User: The target is a thioredoxin family protein from Ureaplasma, or possibly one domain of it: MLKMLSKEDNLDALLATSQEKPLLLVFSATWCPPCRMLAKEIERLDDEMHGDEYNIVKVDVDQFNSLASQYGVSSIPSSFFIKNKEIVENKVGFMDINTLLVKLNKLK

The starting design is a 73-residue minibinder: SLEEAERLGREAFEAAKRLVLAGVPPEEVLELFYKAAEKIYDTLPEASDRTRFFELVMSLYARLPQFAPENPQ

The predicted pose of the binder on its target:
């Protein structure tokens, strides 16, 4: 599953999916050039995996600034690799699809 | 290929630099440059090549405001 977080979403329910398969939570913005390149790599990953092995939730920091602050996000893009509702790793900046896969596969 | 992408990226940078020198606001030129770079980026099938190209783009992107007449760093 690849989706943008909306006000209608239940974040606790999305985090709970990390008990079954890895969750990648990405804080970004549409005005942010490295965020746009990372989004391209995430789309390639979703296409290659057909959306079945990982859950990816993108968070627009302009719409969810309190959540970004709660996660300690000071620069974007900021990615959080989550399993069993716990942050296992976080990474600031661009990642290509191979780096994304290495980090996600470690959480399986 | 990565070599062709880097050549095209540098050509786009030179065109963007000319716009900044001509007085076009740097923020507008930055967006134009980045859109051109995105099109080139999309042509690279290998992830390692895309990473290398991204690094070039960000280094060039950072330099463009320096050519504006009143752009202290």

Where do they meet?

Advisor: The binder's second and third helices cover a nonpolar patch formed by the target's Pro33, Pro34, Met37 and Phe94, bordered by its charged Arg36, Lys40, Glu41, Arg44 and Asp96. Every structure and binding outcome here is computed, not measured. Each trial is compared with the parent sequence, the best design so far.

User: The first trial puts leucine in place of Asp42, which forms a salt bridge from the binder's second helix to the target's Lys40. Does that loosen the hold?

Advisor: Yes, the predicted hold is far weaker, and no reliable complex emerges. Leucine cannot pair with lysine's positive charge, which probably explains the loss.

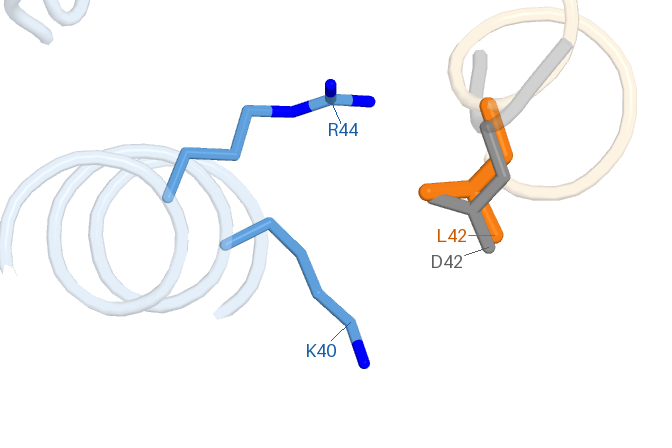
Leucine in place of Asp42 near Lys40 and Arg44, with the old side chain gray, the new one orange and target residues blue. The close-ups each come from a single predicted structure, whose polar contacts are dashed; the text counts only contacts that most of the models share.

User: In the binder's third helix, Phe54 rests against the target's Pro34, Met37 and Phe94. Tell me plainly whether leucine in its place helps or harms.

Advisor: It harms predicted binding. Leucine keeps the Met37 and Phe94 contacts but misses Pro34, and the binder's Tyr41 loses Phe94. The branched side chain may disturb the packing around it.

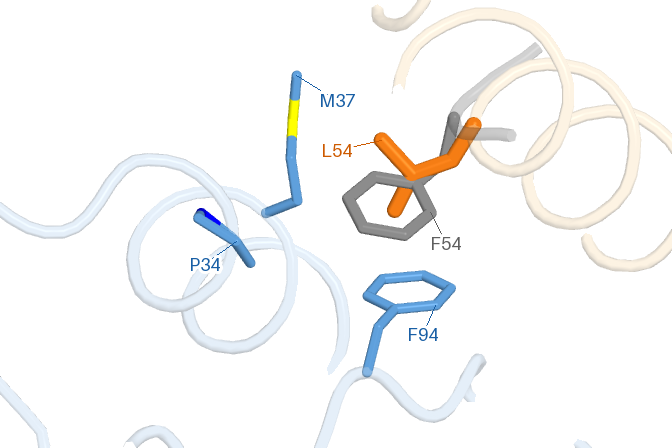
Leucine in place of Phe54, with the target's Pro34, Met37 and Phe94.

User: Now take valine in place of Tyr34, glutamate in place of Arg50 and methionine in place of Tyr61. Tyr34 touches the target's Pro33, Arg36 and Met37 and hydrogen-bonds to the Pro33 backbone. Arg50 pairs with its Glu41 while lying against the like-charged Arg44, and Tyr61 touches Pro33. Is binding more or less avid?

Advisor: Far less avid, the prediction suggests, with no dependable placement of the binder. Glutamate could repel the target's Glu41, but no single mutation can be blamed.

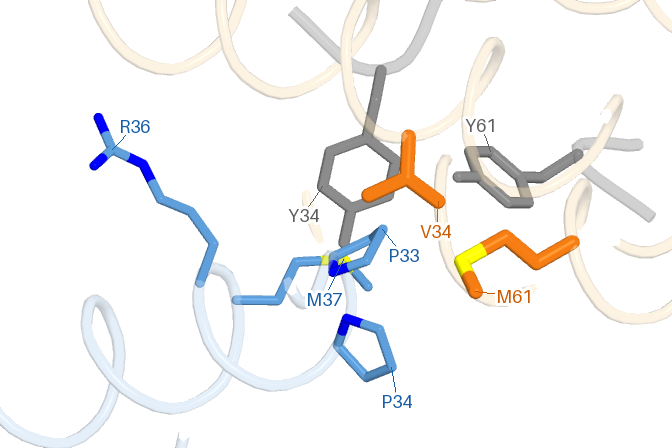
Valine in place of Tyr34 and methionine in place of Tyr61, with the target's Pro33, Pro34, Arg36 and Met37.

User: The binder's Glu38, in the second helix, forms a salt bridge with the target's Arg36 and leans on Lys40. Does proline in its place reduce the hold?

Advisor: Yes, the modelled hold drops sharply, leaving the arrangement uncertain. Proline removes the charge and tends to break helices, and either could matter.

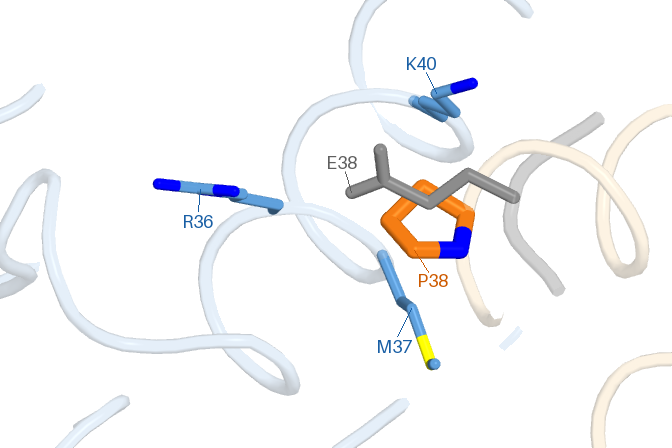
Proline in place of Glu38, with the target's Arg36, Met37 and Lys40.

User: Does asparagine in place of Tyr34 help or harm, given that tyrosine's hydrogen bond and its contacts with the target's Pro33, Arg36 and Met37?

Advisor: Neither, really, in the prediction. Asparagine only grazes Pro33 and Arg36, while the binder's Asp42 settles against the target's Lys40. The ring and its hydrogen bond appear dispensable. The parent sequence stays unchanged.

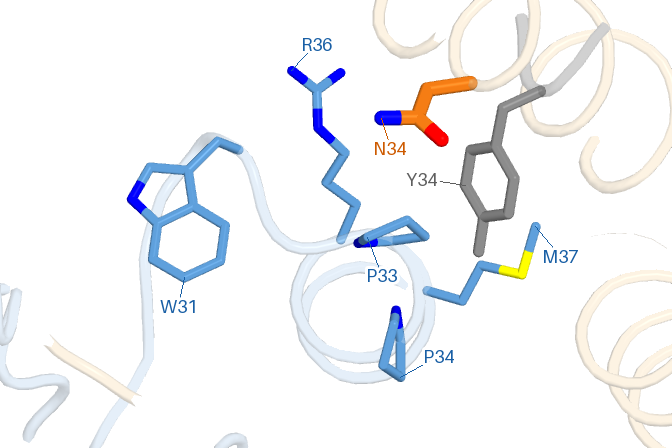
Asparagine in place of Tyr34, with the target's Trp31, Pro33, Pro34, Arg36 and Met37.

User: With arginine in place of Glu38, the partner of the target's Arg36, does the binder bind more or less avidly?

Advisor: Much less avidly, by the prediction, and no convincing complex forms. A positive charge facing the target's Arg36 and Lys40 probably turns attraction into repulsion.

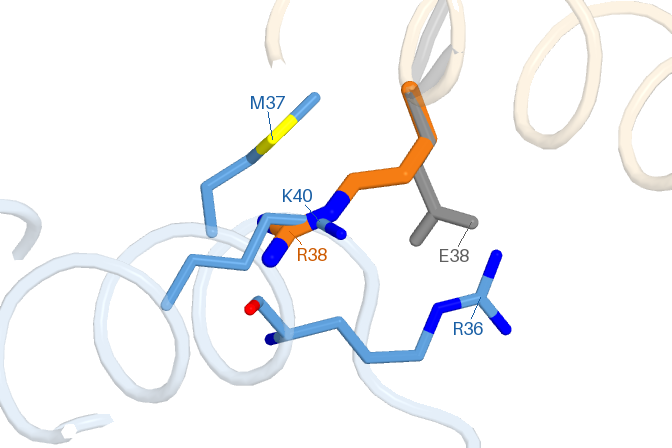
Arginine in place of Glu38, laid onto the earlier design's pose, with the target's Arg36, Met37 and Lys40.

User: Gln66, in the binder's third helix, has no steady contact with the target. Does arginine in its place weaken the hold?

Advisor: No, the predicted hold is about the same. Arginine finds no lasting partner either, which may be why it matters so little. It is not kept.

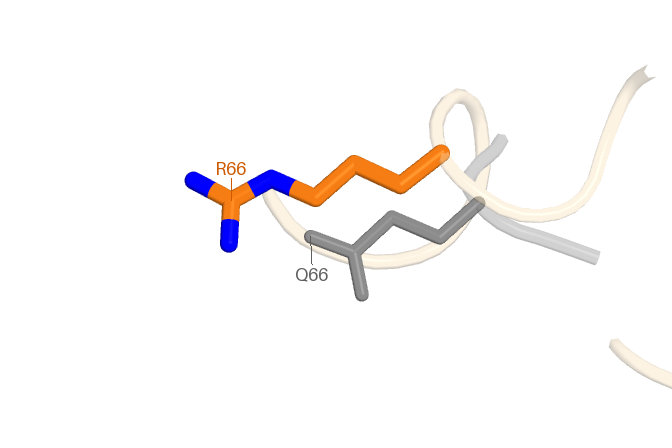
Arginine in place of Gln66, with no target residue close enough to draw.

User: Tell me whether glutamine in place of Phe54, the ring against the target's Pro34, Met37 and Phe94, helps or harms.

Advisor: Neither, as modelled, so phenylalanine stays. Glutamine touches Met37 and Phe94 and misses Pro34, just as leucine does, so losing Pro34 cannot alone explain leucine's result. One difference is that the binder's Tyr41 keeps its Phe94 contact here, which may matter.

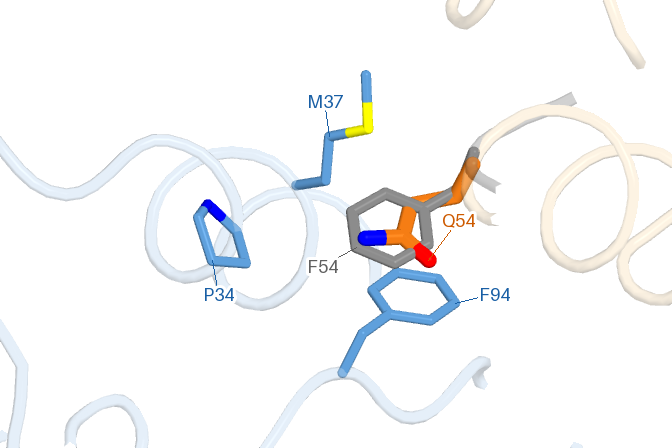
Glutamine in place of Phe54, with the target's Pro34, Met37 and Phe94.

User: Pro65, in the binder's third helix, makes no regular target contact. With lysine in its place, is binding more or less avid?

Advisor: More avid, the prediction indicates, and Lys65 joins the parent sequence. It also stays clear of the target, so contacts don't explain the gain. Removing proline might steady the helix.

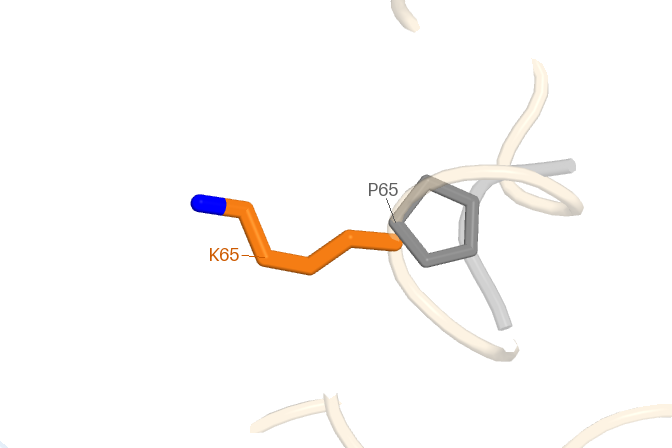
Lysine in place of Pro65, with no target residue close enough to draw.

User: The binder's Met58, in the third helix, lies against the target's Pro34. Does isoleucine in its place reduce the hold?

Advisor: Yes, the computed hold is weaker. Isoleucine still touches Pro34, so the cause is unclear. Its stiffer, branched shape may fit less well than flexible methionine.

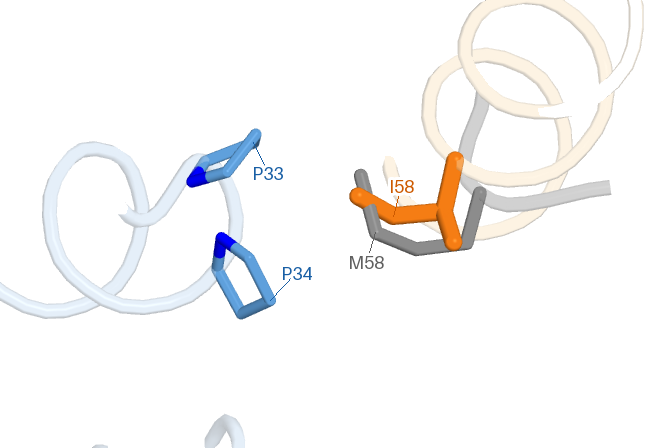
Isoleucine in place of Met58, with the target's Pro33 and Pro34.

User: Does arginine in place of Pro69 help or harm? That proline ends the binder's third helix and has no steady target contact.

Advisor: It helps predicted binding, and Arg69 enters the parent sequence. Arginine gains no consistent contact, so the effect is presumably indirect, perhaps again from losing a proline.

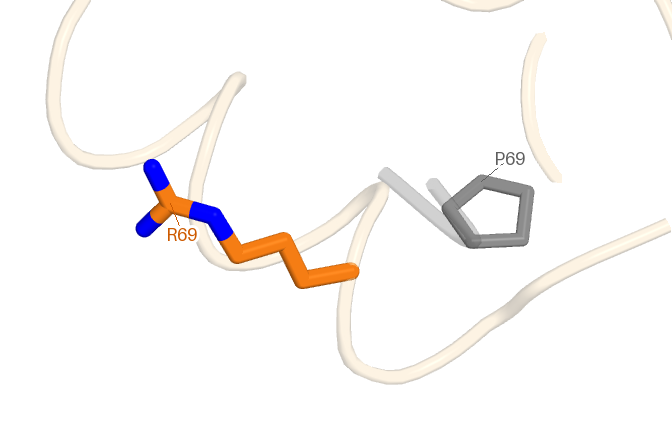
Arginine in place of Pro69, with the old binder laid onto the new pose and no target residue close enough to draw.

User: The binder's Glu38 now touches the target's Met37 and Lys40 while pairing with Arg36. With glutamine in its place, is binding more or less avid?

Advisor: Far less avid, according to the prediction. Glutamine retains only Lys40. The binder's Tyr41 loses Lys40, although its Val57 gains Met37. Glutamine is nearly glutamate's shape but neutral, so, together with proline and arginine, it points to a need for negative charge.

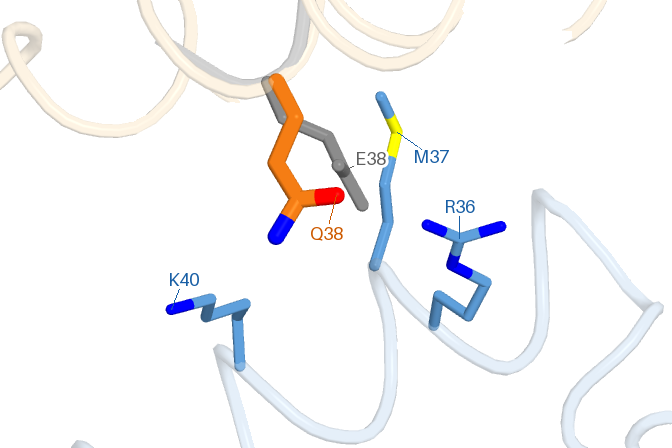
Glutamine in place of Glu38, with the target's Arg36, Met37 and Lys40.

User: Consider threonine in place of Glu31, leucine in place of Phe54 and leucine in place of Met58. Glu31, in the second helix, forms a salt bridge with the target's Arg36. Phe54 touches its Pro34, Met37 and Phe94, and Met58 its Pro34. Is the hold reduced?

Advisor: Yes, greatly, as predicted. Thr31 has no stable contact, Leu54 misses Pro34, and Leu58 keeps it. The binder's Tyr34 loses its hydrogen bond and Met37, and its Tyr41 again loses Phe94, while its Glu38 packs against Arg36. Leu54 is unfavorable alone and the lost salt bridge may add to that, but their shares can't be separated.

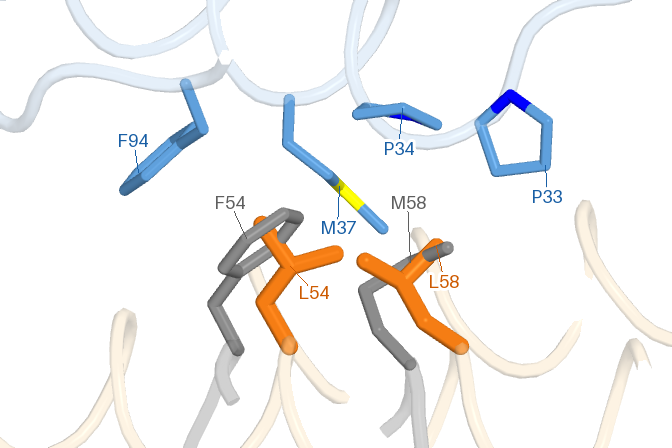
Leucine in place of both Phe54 and Met58, with the target's Pro33, Pro34, Met37 and Phe94.

User: The binder's Asp42 both leans on and pairs with the target's Lys40. Tell me plainly whether proline in its place helps or harms.

Advisor: It harms predicted binding severely, and no trustworthy pose results. Proline may distort the helix, but leucine fares similarly, suggesting the missing charge is the common cause.

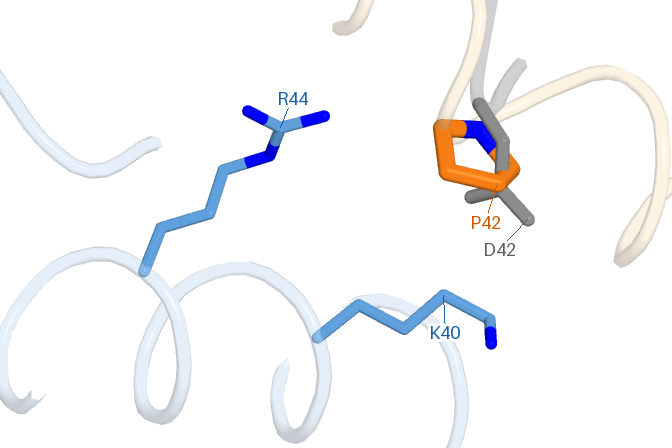
Proline in place of Asp42, with the target's Lys40 and Arg44.

User: With tryptophan in place of Met58, which touches the target's Pro34, is binding more or less avid?

Advisor: Less avid, as modelled. Tryptophan keeps Pro34, but the binder's Tyr34 loses the target's Arg36 and its Glu38 loses Met37. The bulky ring may shift the interface. As with isoleucine, simply being nonpolar seems insufficient.

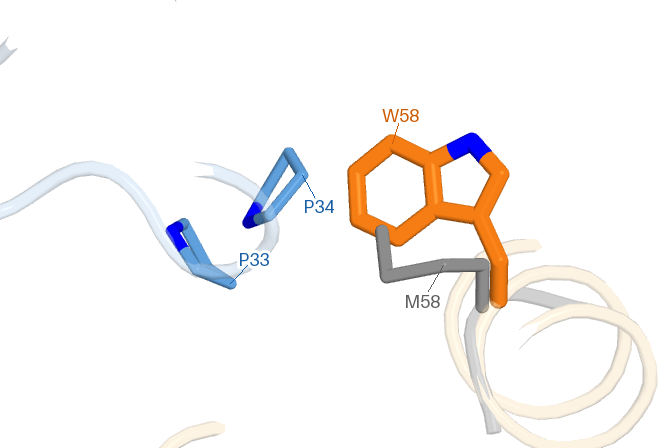
Tryptophan in place of Met58, with the target's Pro33 and Pro34.

User: Does isoleucine in place of Tyr34 reduce the hold? The tyrosine hydrogen-bonds to the target's Pro33 backbone and touches Pro33, Arg36 and Met37.

Advisor: No, the predicted hold becomes firmer, and Ile34 joins the parent sequence. It rests on Pro33 and Arg36, without the hydrogen bond or Met37, and the binder's Met58 now reaches Pro33. A compact nonpolar side chain may let the surfaces settle together while supplying packing that asparagine lacks.

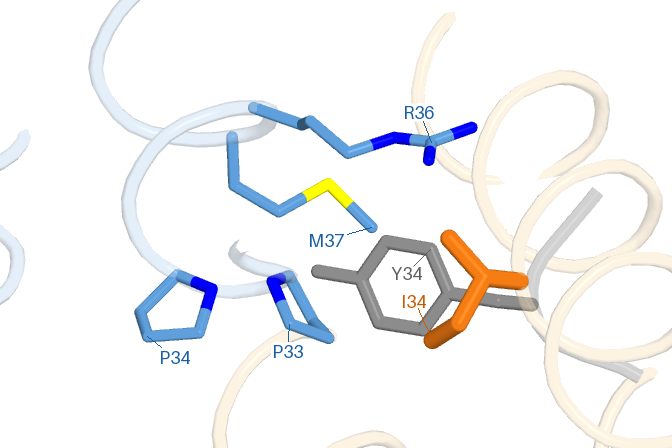
Isoleucine in place of Tyr34, with the target's Pro33, Pro34, Arg36 and Met37.

User: Tyr41, in the binder's second helix, touches the target's Met37, Lys40 and Phe94 and hydrogen-bonds to its Glu41. Does glycine in its place help or harm?

Advisor: It harms computed binding greatly. Glycine only brushes the target's Arg44, and a new salt bridge from the binder's Asp42 to Arg44 doesn't compensate. Removing the ring probably leaves a central gap, and glycine may also loosen the helix.

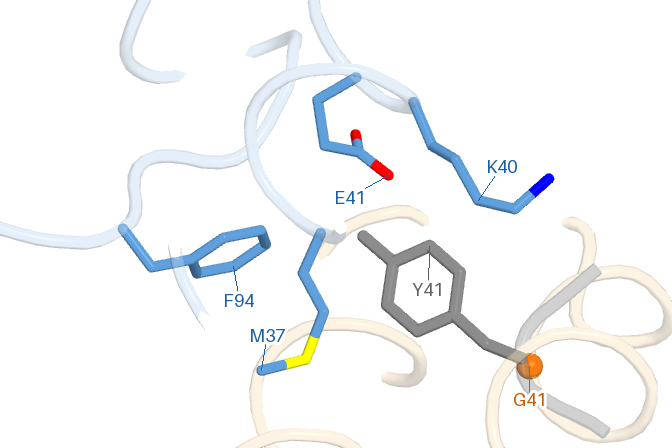
Glycine in place of Tyr41, with the target's Met37, Lys40, Glu41 and Phe94.

User: Take leucine in place of Thr51, tyrosine in place of Val57 and alanine in place of Arg69, all in the third helix. Thr51 touches the target's Phe94 and hydrogen-bonds to its Asp96, Val57 grazes its Met37, and Arg69 has no steady contact. Is binding more or less avid?

Advisor: More avid, the prediction suggests, and all three are kept. Leu51 keeps Phe94 but gives up the hydrogen bond. Tyr57 covers Pro33 and Met37 and hydrogen-bonds to the Pro33 backbone, while the binder's Ile34 loses Pro33. Ala69 stays off the target. Fuller coverage of the nonpolar patch is a plausible reason, but no mutation is isolated.

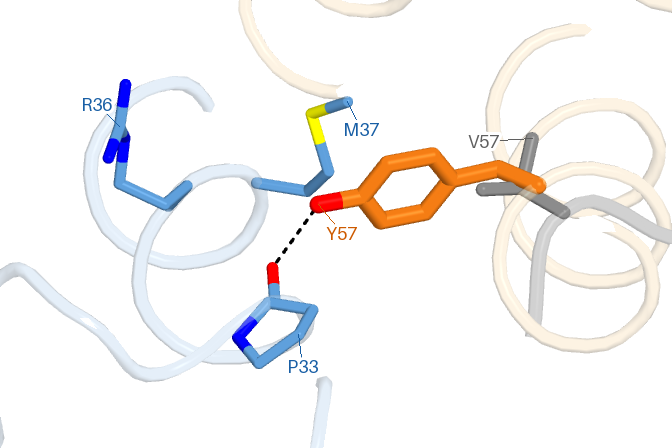
Tyrosine in place of Val57, with the target's Pro33, Arg36 and Met37.

User: Which design is best overall?

Advisor: That last one, which carries Ile34, Leu51, Tyr57, Lys65 and Ala69: SLEEAERLGREAFEAAKRLVLAGVPPEEVLELFIKAAEKIYDTLPEASDRLRFFELYMSLYARLKQFAAENPQ

Its predicted binding is far better than the starting design's, and its interface is modelled with confidence.

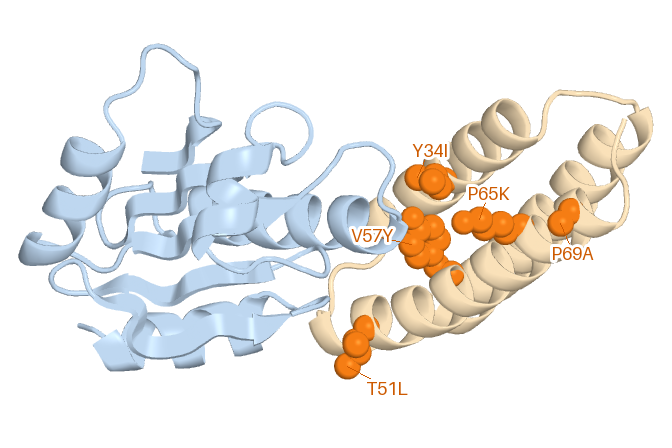
The whole final complex, with the target pale blue, the binder pale orange and side chains that differ from the start as orange spheres.

User: What does this target want from a binder?

Advisor: The predictions favor negative charges at binder positions 38 and 42, facing the target's Arg36 and Lys40, and a large side chain such as tyrosine at 41, spanning its Met37, Glu41 and Phe94. The binder's Glu31 and Arg50 add salt bridges, though neither is tested alone.

Over the target's prolines and Met37, they favor isoleucine at binder position 34, methionine at 58, and phenylalanine at 54, where glutamine is also tolerated. Leu51 and Tyr57 are supported only in combination with Ala69. Away from the interface, replacing the binder's prolines at 65 and 69 is favored.

They disfavor neutralizing 38 or 42, reversing the charge at 38, proline at either position, glycine at 41, leucine at 54, and isoleucine or tryptophan at 58.